Q: What is the target, and where does the antibody sit on it?

A: It is the CBS domain-containing protein DDB_G0289609 from Dictyostelium discoideum. The site takes in a short helix and loop near the N-terminus, plus nearby residues from later in the chain. Every structure and binding change here is computed, and none is confirmed by experiment.

Q: Here is the target: MKVLVKQLMSKSLFTINLDTTLDVALKSLNANSIHRLPVVDNDGNLKGIITDRDLRLATDSPFLPENNEDRLEKLRLHKVSSIMKQNPVTIEDFSPVVEAAKLMRVTNVGGLPVLDKKGRLIGMVTRSDLLDLLIKVLEPVPPQS

Here is the starting Fv: VH: QVQLQESGPGLVKPSETLSLTCTVSGFSVSDYDLHWVRQAPGKGLEWLGVIDPKGFIFYNTPFTSRLTISVDTSKNQFSLKLSSVTAADTAVYYCAREDDNVLDHWGQGTLVTVSS VL: EIVLTQSPDFQSVTPKEKVTITCRASQSVSAALHWYQQKPDQSPKLLIKHADELESGIPSRFSGSGSGTDFTLTINSLEAEDAATYYCQQGHRYPETFGQGTKLEIK

In silico complex, binder last:
């Protein structure tokens, strides 16, 4: 059975701009219950990706204040472009899902931005998406009583 | 300017195949994802499936065994076939174009009645 | 499958009043939540895309808000022509789904 990334991906394009501050990025991740955001320029071109782990590591710096309000204030001073992963690993929408799984494993990433053939950002596929597929394929359908 | 128009028989007998065609103008079927949606009388909207320009197809789960969506780029049309119909398939059928991940243009709809 | 639940199912409203319709998703759809208006015997018409973006040609009295699972369509000063059924729809994941609809009538 061949499943394509396009079948499994989220088609939502929640993104943030290069100039977005870290506190706004953190609020966006929390408000949307997501773990990663693509970072785009003003033309919508993918430039990077930022994760909740990236933001957590930034707040654990020895240069950050001791309390949560001071940490949020410091986050406001920095832009996502300063800590984002540049040139993120991506995958095309018509790629087999197994190639997404291999790529996540080899590069140790939890999610891949999905591009079409023209290079446009059109979605995201994650480890959770792969796990959901695995559960669906392997779970037996119980008989109705 | 951008227009979609459904066509096909308004009456189909039970167990037969419902067949509809959507003719479009103002755009090419090869440039957009194309959807079928239906609405039983007095009921809400039900998404049936999509076909994209590269031939990717996704059918809603209840219809995977009965539904076929296809495109004819030379005629600028796409089509729906629903086999083994019952009275539950009586509905207004809409074709729609997806742009920017939303269904921005819809056909006027065509009522298909399944009755003996 | 992502289930969209609208509230209320029906509302009778006086012109000029503010109307609020909600849509709740069974799981996050990010901002991929869209609103359509359907008048009797007509096809649906796109009003709001991507949760809060007003479609071109739609009156500014319509607005949308929300993200994740909780979304709202607002009509700030209802006009008689707004009598219709309103649907939310998610395009986040296949299969795409619609809410059950909210019918607005004018008193």

How do they meet?

A: I number each chain sequentially and mark antibody residues VH or VL; unmarked residues are the target's. In CDR-H2, VH D52 forms a salt bridge with K6, and VH F56 rests against K6, Q7 and F94. In CDR-L3, VL H92 pairs backbones with K11, while VL R93 and VL E96 form salt bridges with D129 and K11 respectively. CDR-L1 lies against F14.

Q: Before I order VH D52Y/F56M, does it hurt binding?

A: Yes, predicted binding suffers badly. The candidate has no reliable placement on the target. It gives up both the charge that pairs with K6 and the ring against K6, Q7 and F94, and either loss could be responsible.

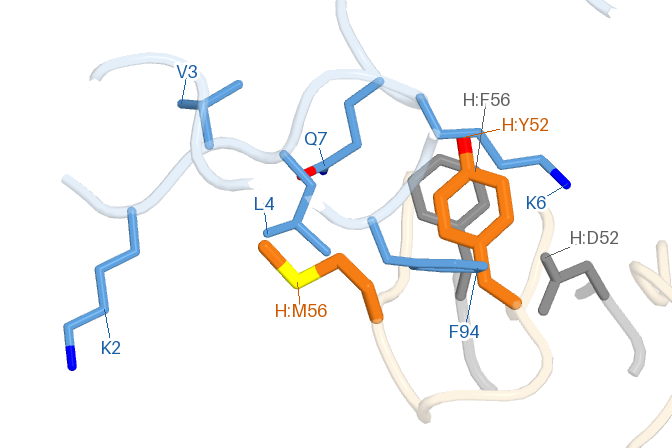
VH D52Y/F56M near target K6, Q7 and F94, with old side chains gray, new ones orange and target residues blue. Dashes in these pictures mark polar contacts in a single prediction; the text goes by what most predictions agree on, which may be fewer bonds.

Q: What is the net effect of VH F56Y with VL S30G?

A: A large predicted loss. The ring beside K6, Q7 and F94 gains a hydroxyl, and the serine side chain against F14 disappears. The modelled docking is too uncertain to show which matters.

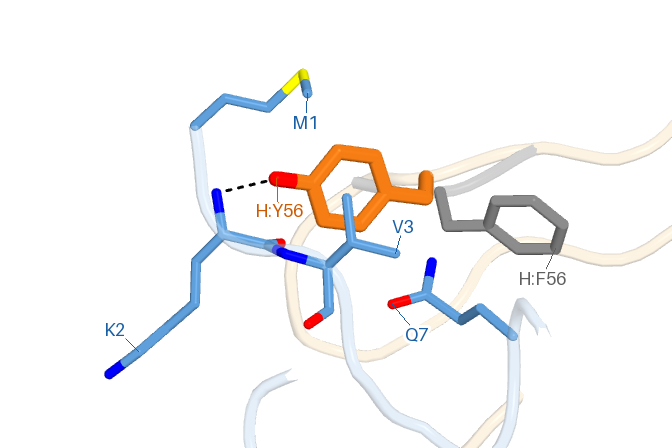
VH F56Y near target M1, K2, V3 and Q7, with the old binder overlaid on the new pose.

Q: What is the effect of VH K54D with VL S30G?

A: Positive, and strongly so in the prediction. VH D54 keeps the lysine's contact with F94 but sits near the like-charged D93, while VL G30 only grazes F14. These contacts don't explain the gain. Both substitutions enter the running best.

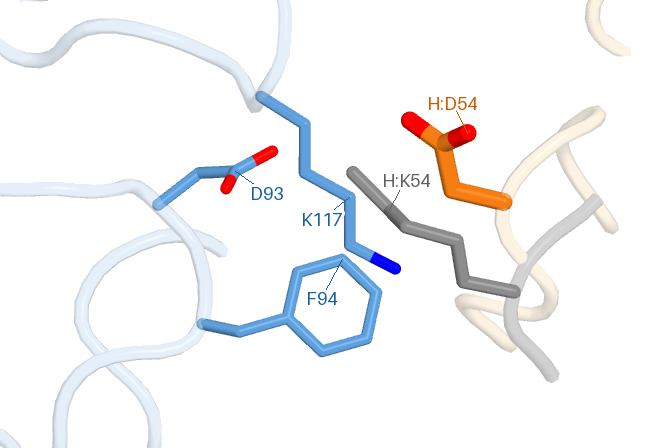
VH K54D beside target D93, F94 and K117.

Q: Does VH F56R/F58L compromise binding relative to the running best?

A: No, it is predicted to roughly match it, so neither substitution is kept. VH R56 still meets F94 and trades K6 and Q7 for salt bridges with E92 and D93. VH L58 touches Q7 as the phenylalanine does. The VH D52 bridge to K6 is lost, perhaps offsetting the new ones.

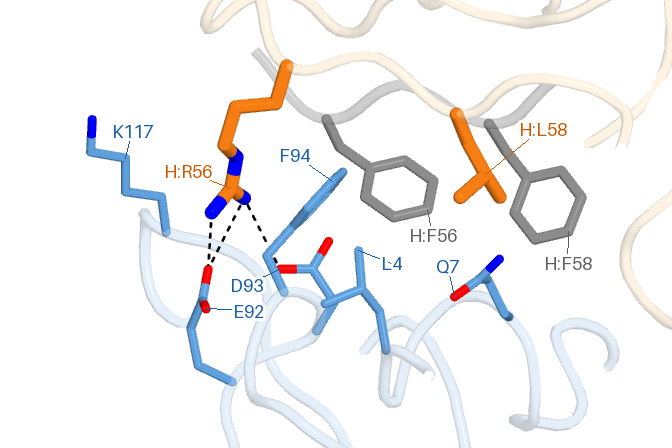
VH F56R/F58L near target Q7, E92, D93 and F94, with the old binder overlaid on the new pose.

Q: Would VH P53T/F56R hurt binding?

A: Yes, predicted binding falls sharply, and no dependable pose emerges. VH P53 has no stable target contact, so replacing it along with the VH F56 ring may unsettle CDR-H2.

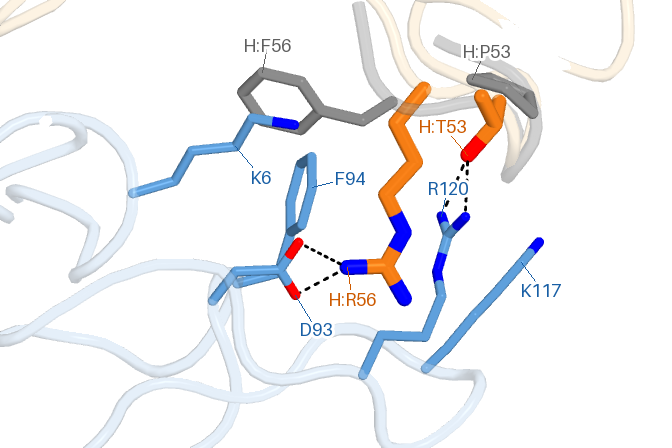
VH P53T/F56R near target K6, D93 and F94, with the old binder overlaid on the new pose.

Q: What is the net result of VH P53T/F56Y?

A: A large computed loss. VH T53, like the proline, makes no lasting contact, and VH Y56 still meets K6, Q7 and F94. The hydrogen bond from framework residue VL S67 moves from N32 to the target's A31 backbone. Such small shifts leave the loss unexplained.

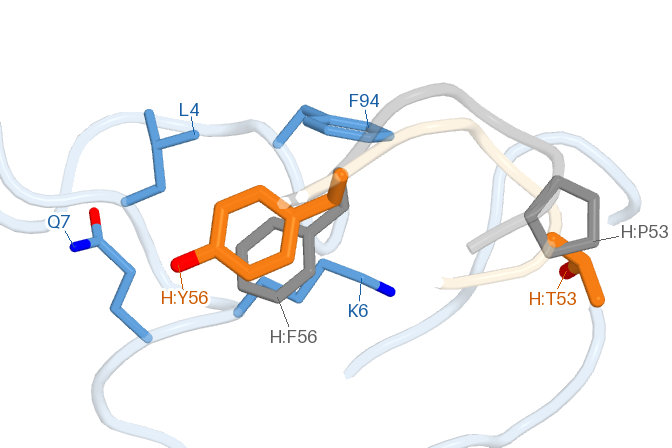
VH P53T/F56Y near target K6, Q7 and F94.

Q: How does VL S28N/G30M affect binding?

A: Neutral, by prediction, so the running best stands. Both CDR-L1 positions go from glancing to closer contact: VL N28 hydrogen-bonds to the N32 backbone, and VL M30 lies against F14, N32 and I34. However, VL A31 loses F14, which may cancel the benefit.

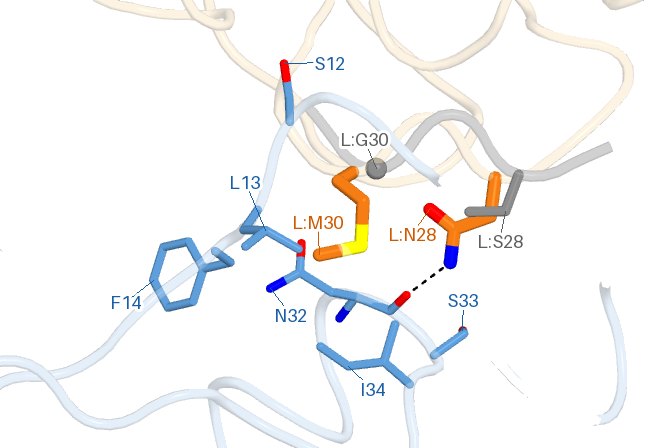
VL S28N/G30M beside target F14, N32 and I34.

Q: Does VH F58R with VL G30S compromise binding?

A: Yes, predicted binding is weaker. The antibody docks differently: VH R58 lacks the phenylalanine's contact with Q7, and VL S30 meets S95 rather than F14. Neither substitution can be blamed individually.

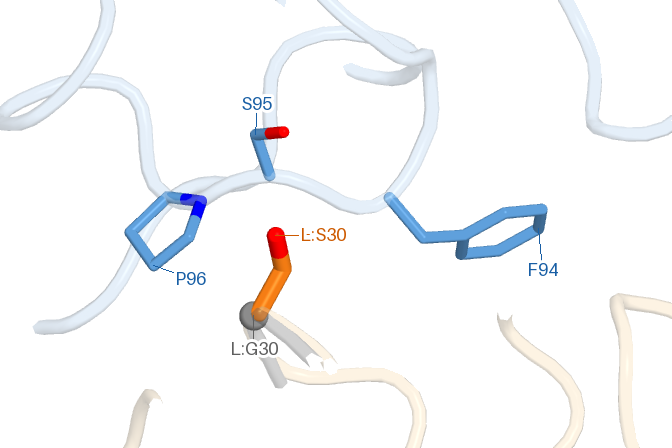
VL G30S near target F94, S95 and P96, with the old binder overlaid on the new pose.

Q: Before I order VL S28A/A32Q, does it hurt?

A: Yes, predicted binding suffers slightly. Where the alanine only brushes S12, VL Q32 presses against it and hydrogen-bonds to the K11 backbone. But VL A28 and VL S67 lose touch with target N32, and VL A31 leaves F14, apparently a poor trade.

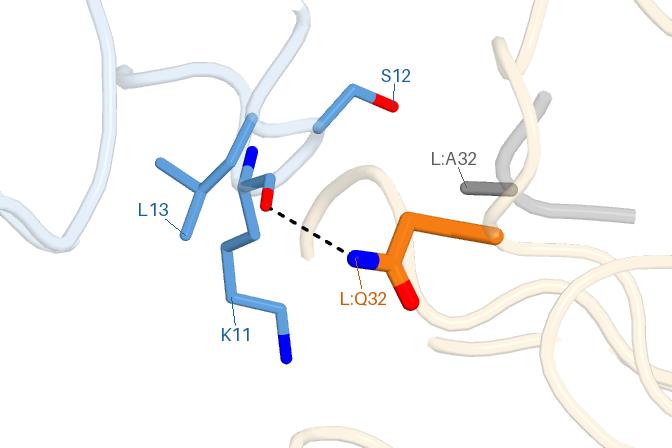
VL A32Q beside target K11, S12 and L13.

Q: What is the net effect of VH F56K with VL H92S?

A: A net loss in modelled binding, with a different pose. VH K56 holds none of the ring's contacts. VL S92 hydrogen-bonds to target E92, replacing the histidine's contacts with S10 and the K11 backbone. Changing two likely anchors together may let the antibody shift.

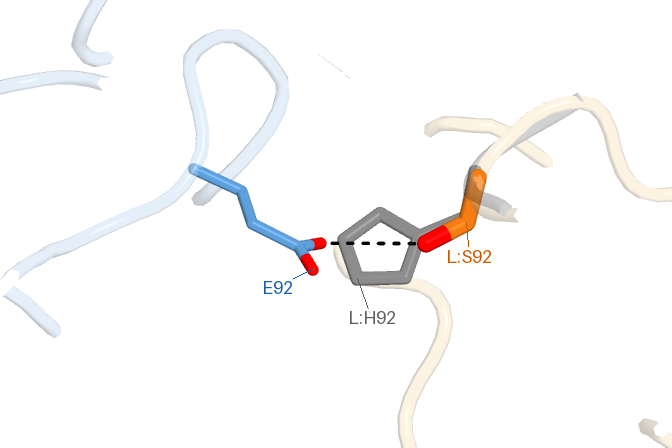
VL H92S near target E92, with the old binder overlaid on the new pose.

Q: What does VH P53T with VL G30N do?

A: Positive, in the prediction, and both join the running best. Unlike the glycine, VL N30 sits against F14 and hydrogen-bonds to the S12 backbone, and VL H92 gains contact with S12. VH T53 still has no steady contact, so the asparagine is the likelier contributor, though it isn't isolated. The threonine is evidently tolerable here, suggesting that its earlier losses involve the accompanying VH F56 substitutions.

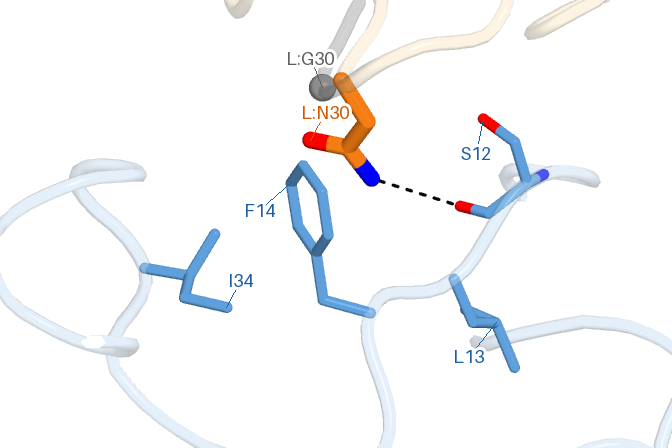
VL G30N beside target S12, L13, F14 and I34.

Q: Does VH F58L with VL R93K compromise binding?

A: No, it is expected to bind about as well, and is not carried forward. VH L58 retains Q7. VL K93 reproduces the arginine's hydrogen bond to the L8 backbone, contact with S10 and salt bridge with D129. Elsewhere, VL H92 gains a hydrogen bond to S10, while VH F56 loses F94 and VL A31 loses F14.

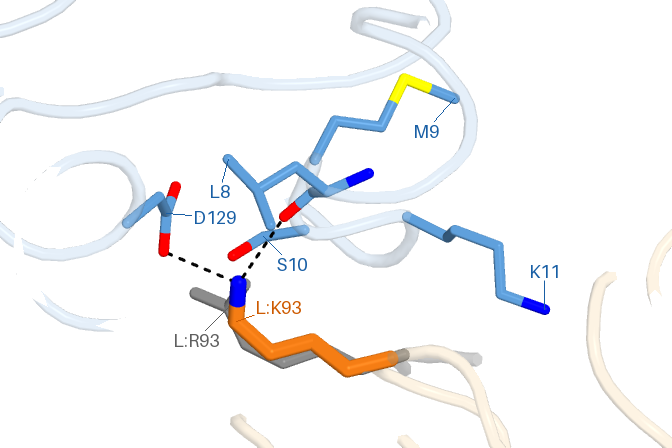
VL R93K beside target L8, S10 and D129.

Q: Would VL A31F/R93E hurt binding?

A: Yes, severely in the prediction, with no trustworthy pose. Glutamate would probably repel D129, the arginine's partner, and phenylalanine may crowd F14 where alanine fits. Their effects can't be separated.

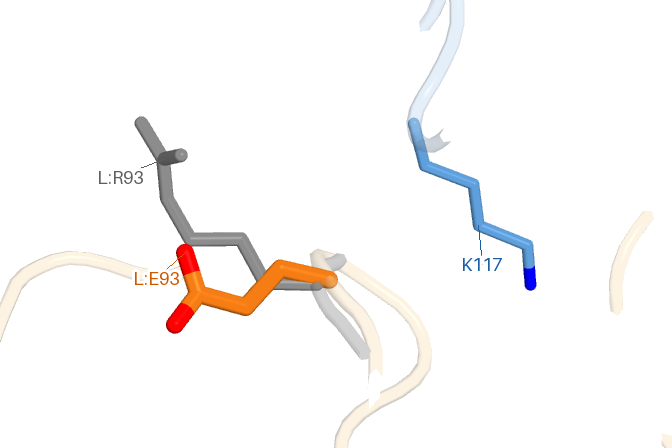
VL R93E near target K117, with the old binder overlaid on the new pose.

Q: What is the net result of VH N101T with VL Y94S?

A: A large predicted loss. In CDR-H3, VH T101 settles against K11 and S12, which the asparagine only skims. But VL S94 hardly reaches K11, the hydrogen bonds from VL G91 to K11 and VL N30 to S12 vanish, and VH F58 leaves Q7. Losing the tyrosine's support for K11 plausibly loosens this region.

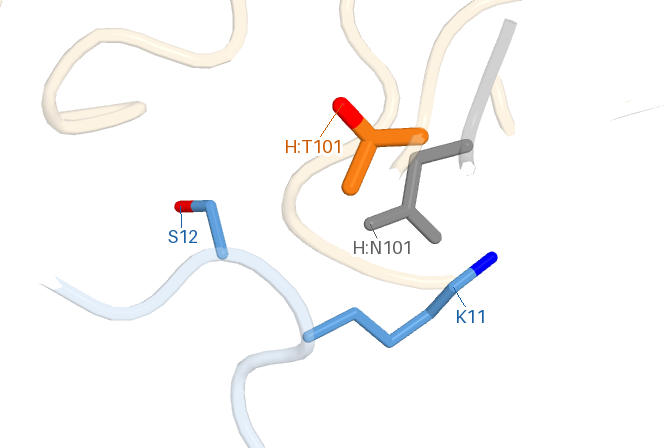
VH N101T beside target K11 and S12.

Q: What is the effect of VH N101L with VL G91S?

A: Positive, as computed, making this candidate the running best. VH L101 turns the asparagine's faint contact with K11 and S12 into packing, and VL S91 preserves the glycine's backbone hydrogen bond to K11. Leucine may suit the lysine's hydrocarbon stem, though the serine could also contribute.

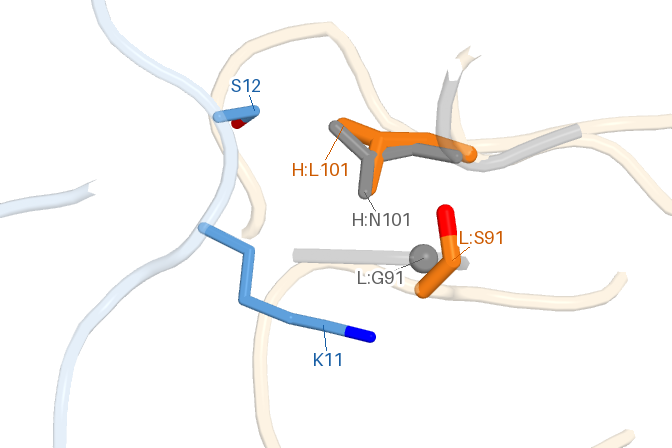
VH N101L and VL G91S beside target K11 and S12.

Q: Which design is best overall?

A: The one carrying VH P53T/K54D/N101L and VL S30N/G91S. Its interface is confidently modelled, and it is predicted to bind far better than the start.

Its sequence is: VH: QVQLQESGPGLVKPSETLSLTCTVSGFSVSDYDLHWVRQAPGKGLEWLGVIDTDGFIFYNTPFTSRLTISVDTSKNQFSLKLSSVTAADTAVYYCAREDDLVLDHWGQGTLVTVSS VL: EIVLTQSPDFQSVTPKEKVTITCRASQSVNAALHWYQQKPDQSPKLLIKHADELESGIPSRFSGSGSGTDFTLTINSLEAEDAATYYCQQSHRYPETFGQGTKLEIK

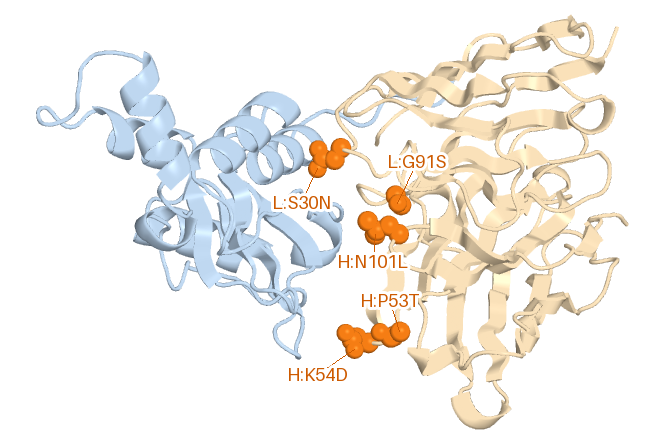
The final complex, with the target pale blue, the binder pale orange and side chains that differ from the start as orange spheres.

Q: So what does this target want from a binder?

A: The predictions favor a close fit along the target loop from S10 to F14. K11 is central, with backbone hydrogen bonds from VL S91 and VL H92, an acid at VL 96, and packing from aromatic VL Y94 and aliphatic VH L101. Asparagine at VL 30 reaches both S12 and F14, and either arginine or lysine at VL 93 pairs with D129.

In CDR-H2, they favor an acid at VH 52 for K6, phenylalanine at VH 56, and phenylalanine or leucine at VH 58 against Q7. Aspartate suits VH 54, where it bridges to K117 in the final model despite nearby D93.

They argue against reversing the charge at VL 93, shrinking VL H92 or VL Y94, or replacing VH D52 or VH F56, although one candidate with arginine at VH 56 breaks even. Because the substitutions come in pairs, these preferences for single positions remain inferences.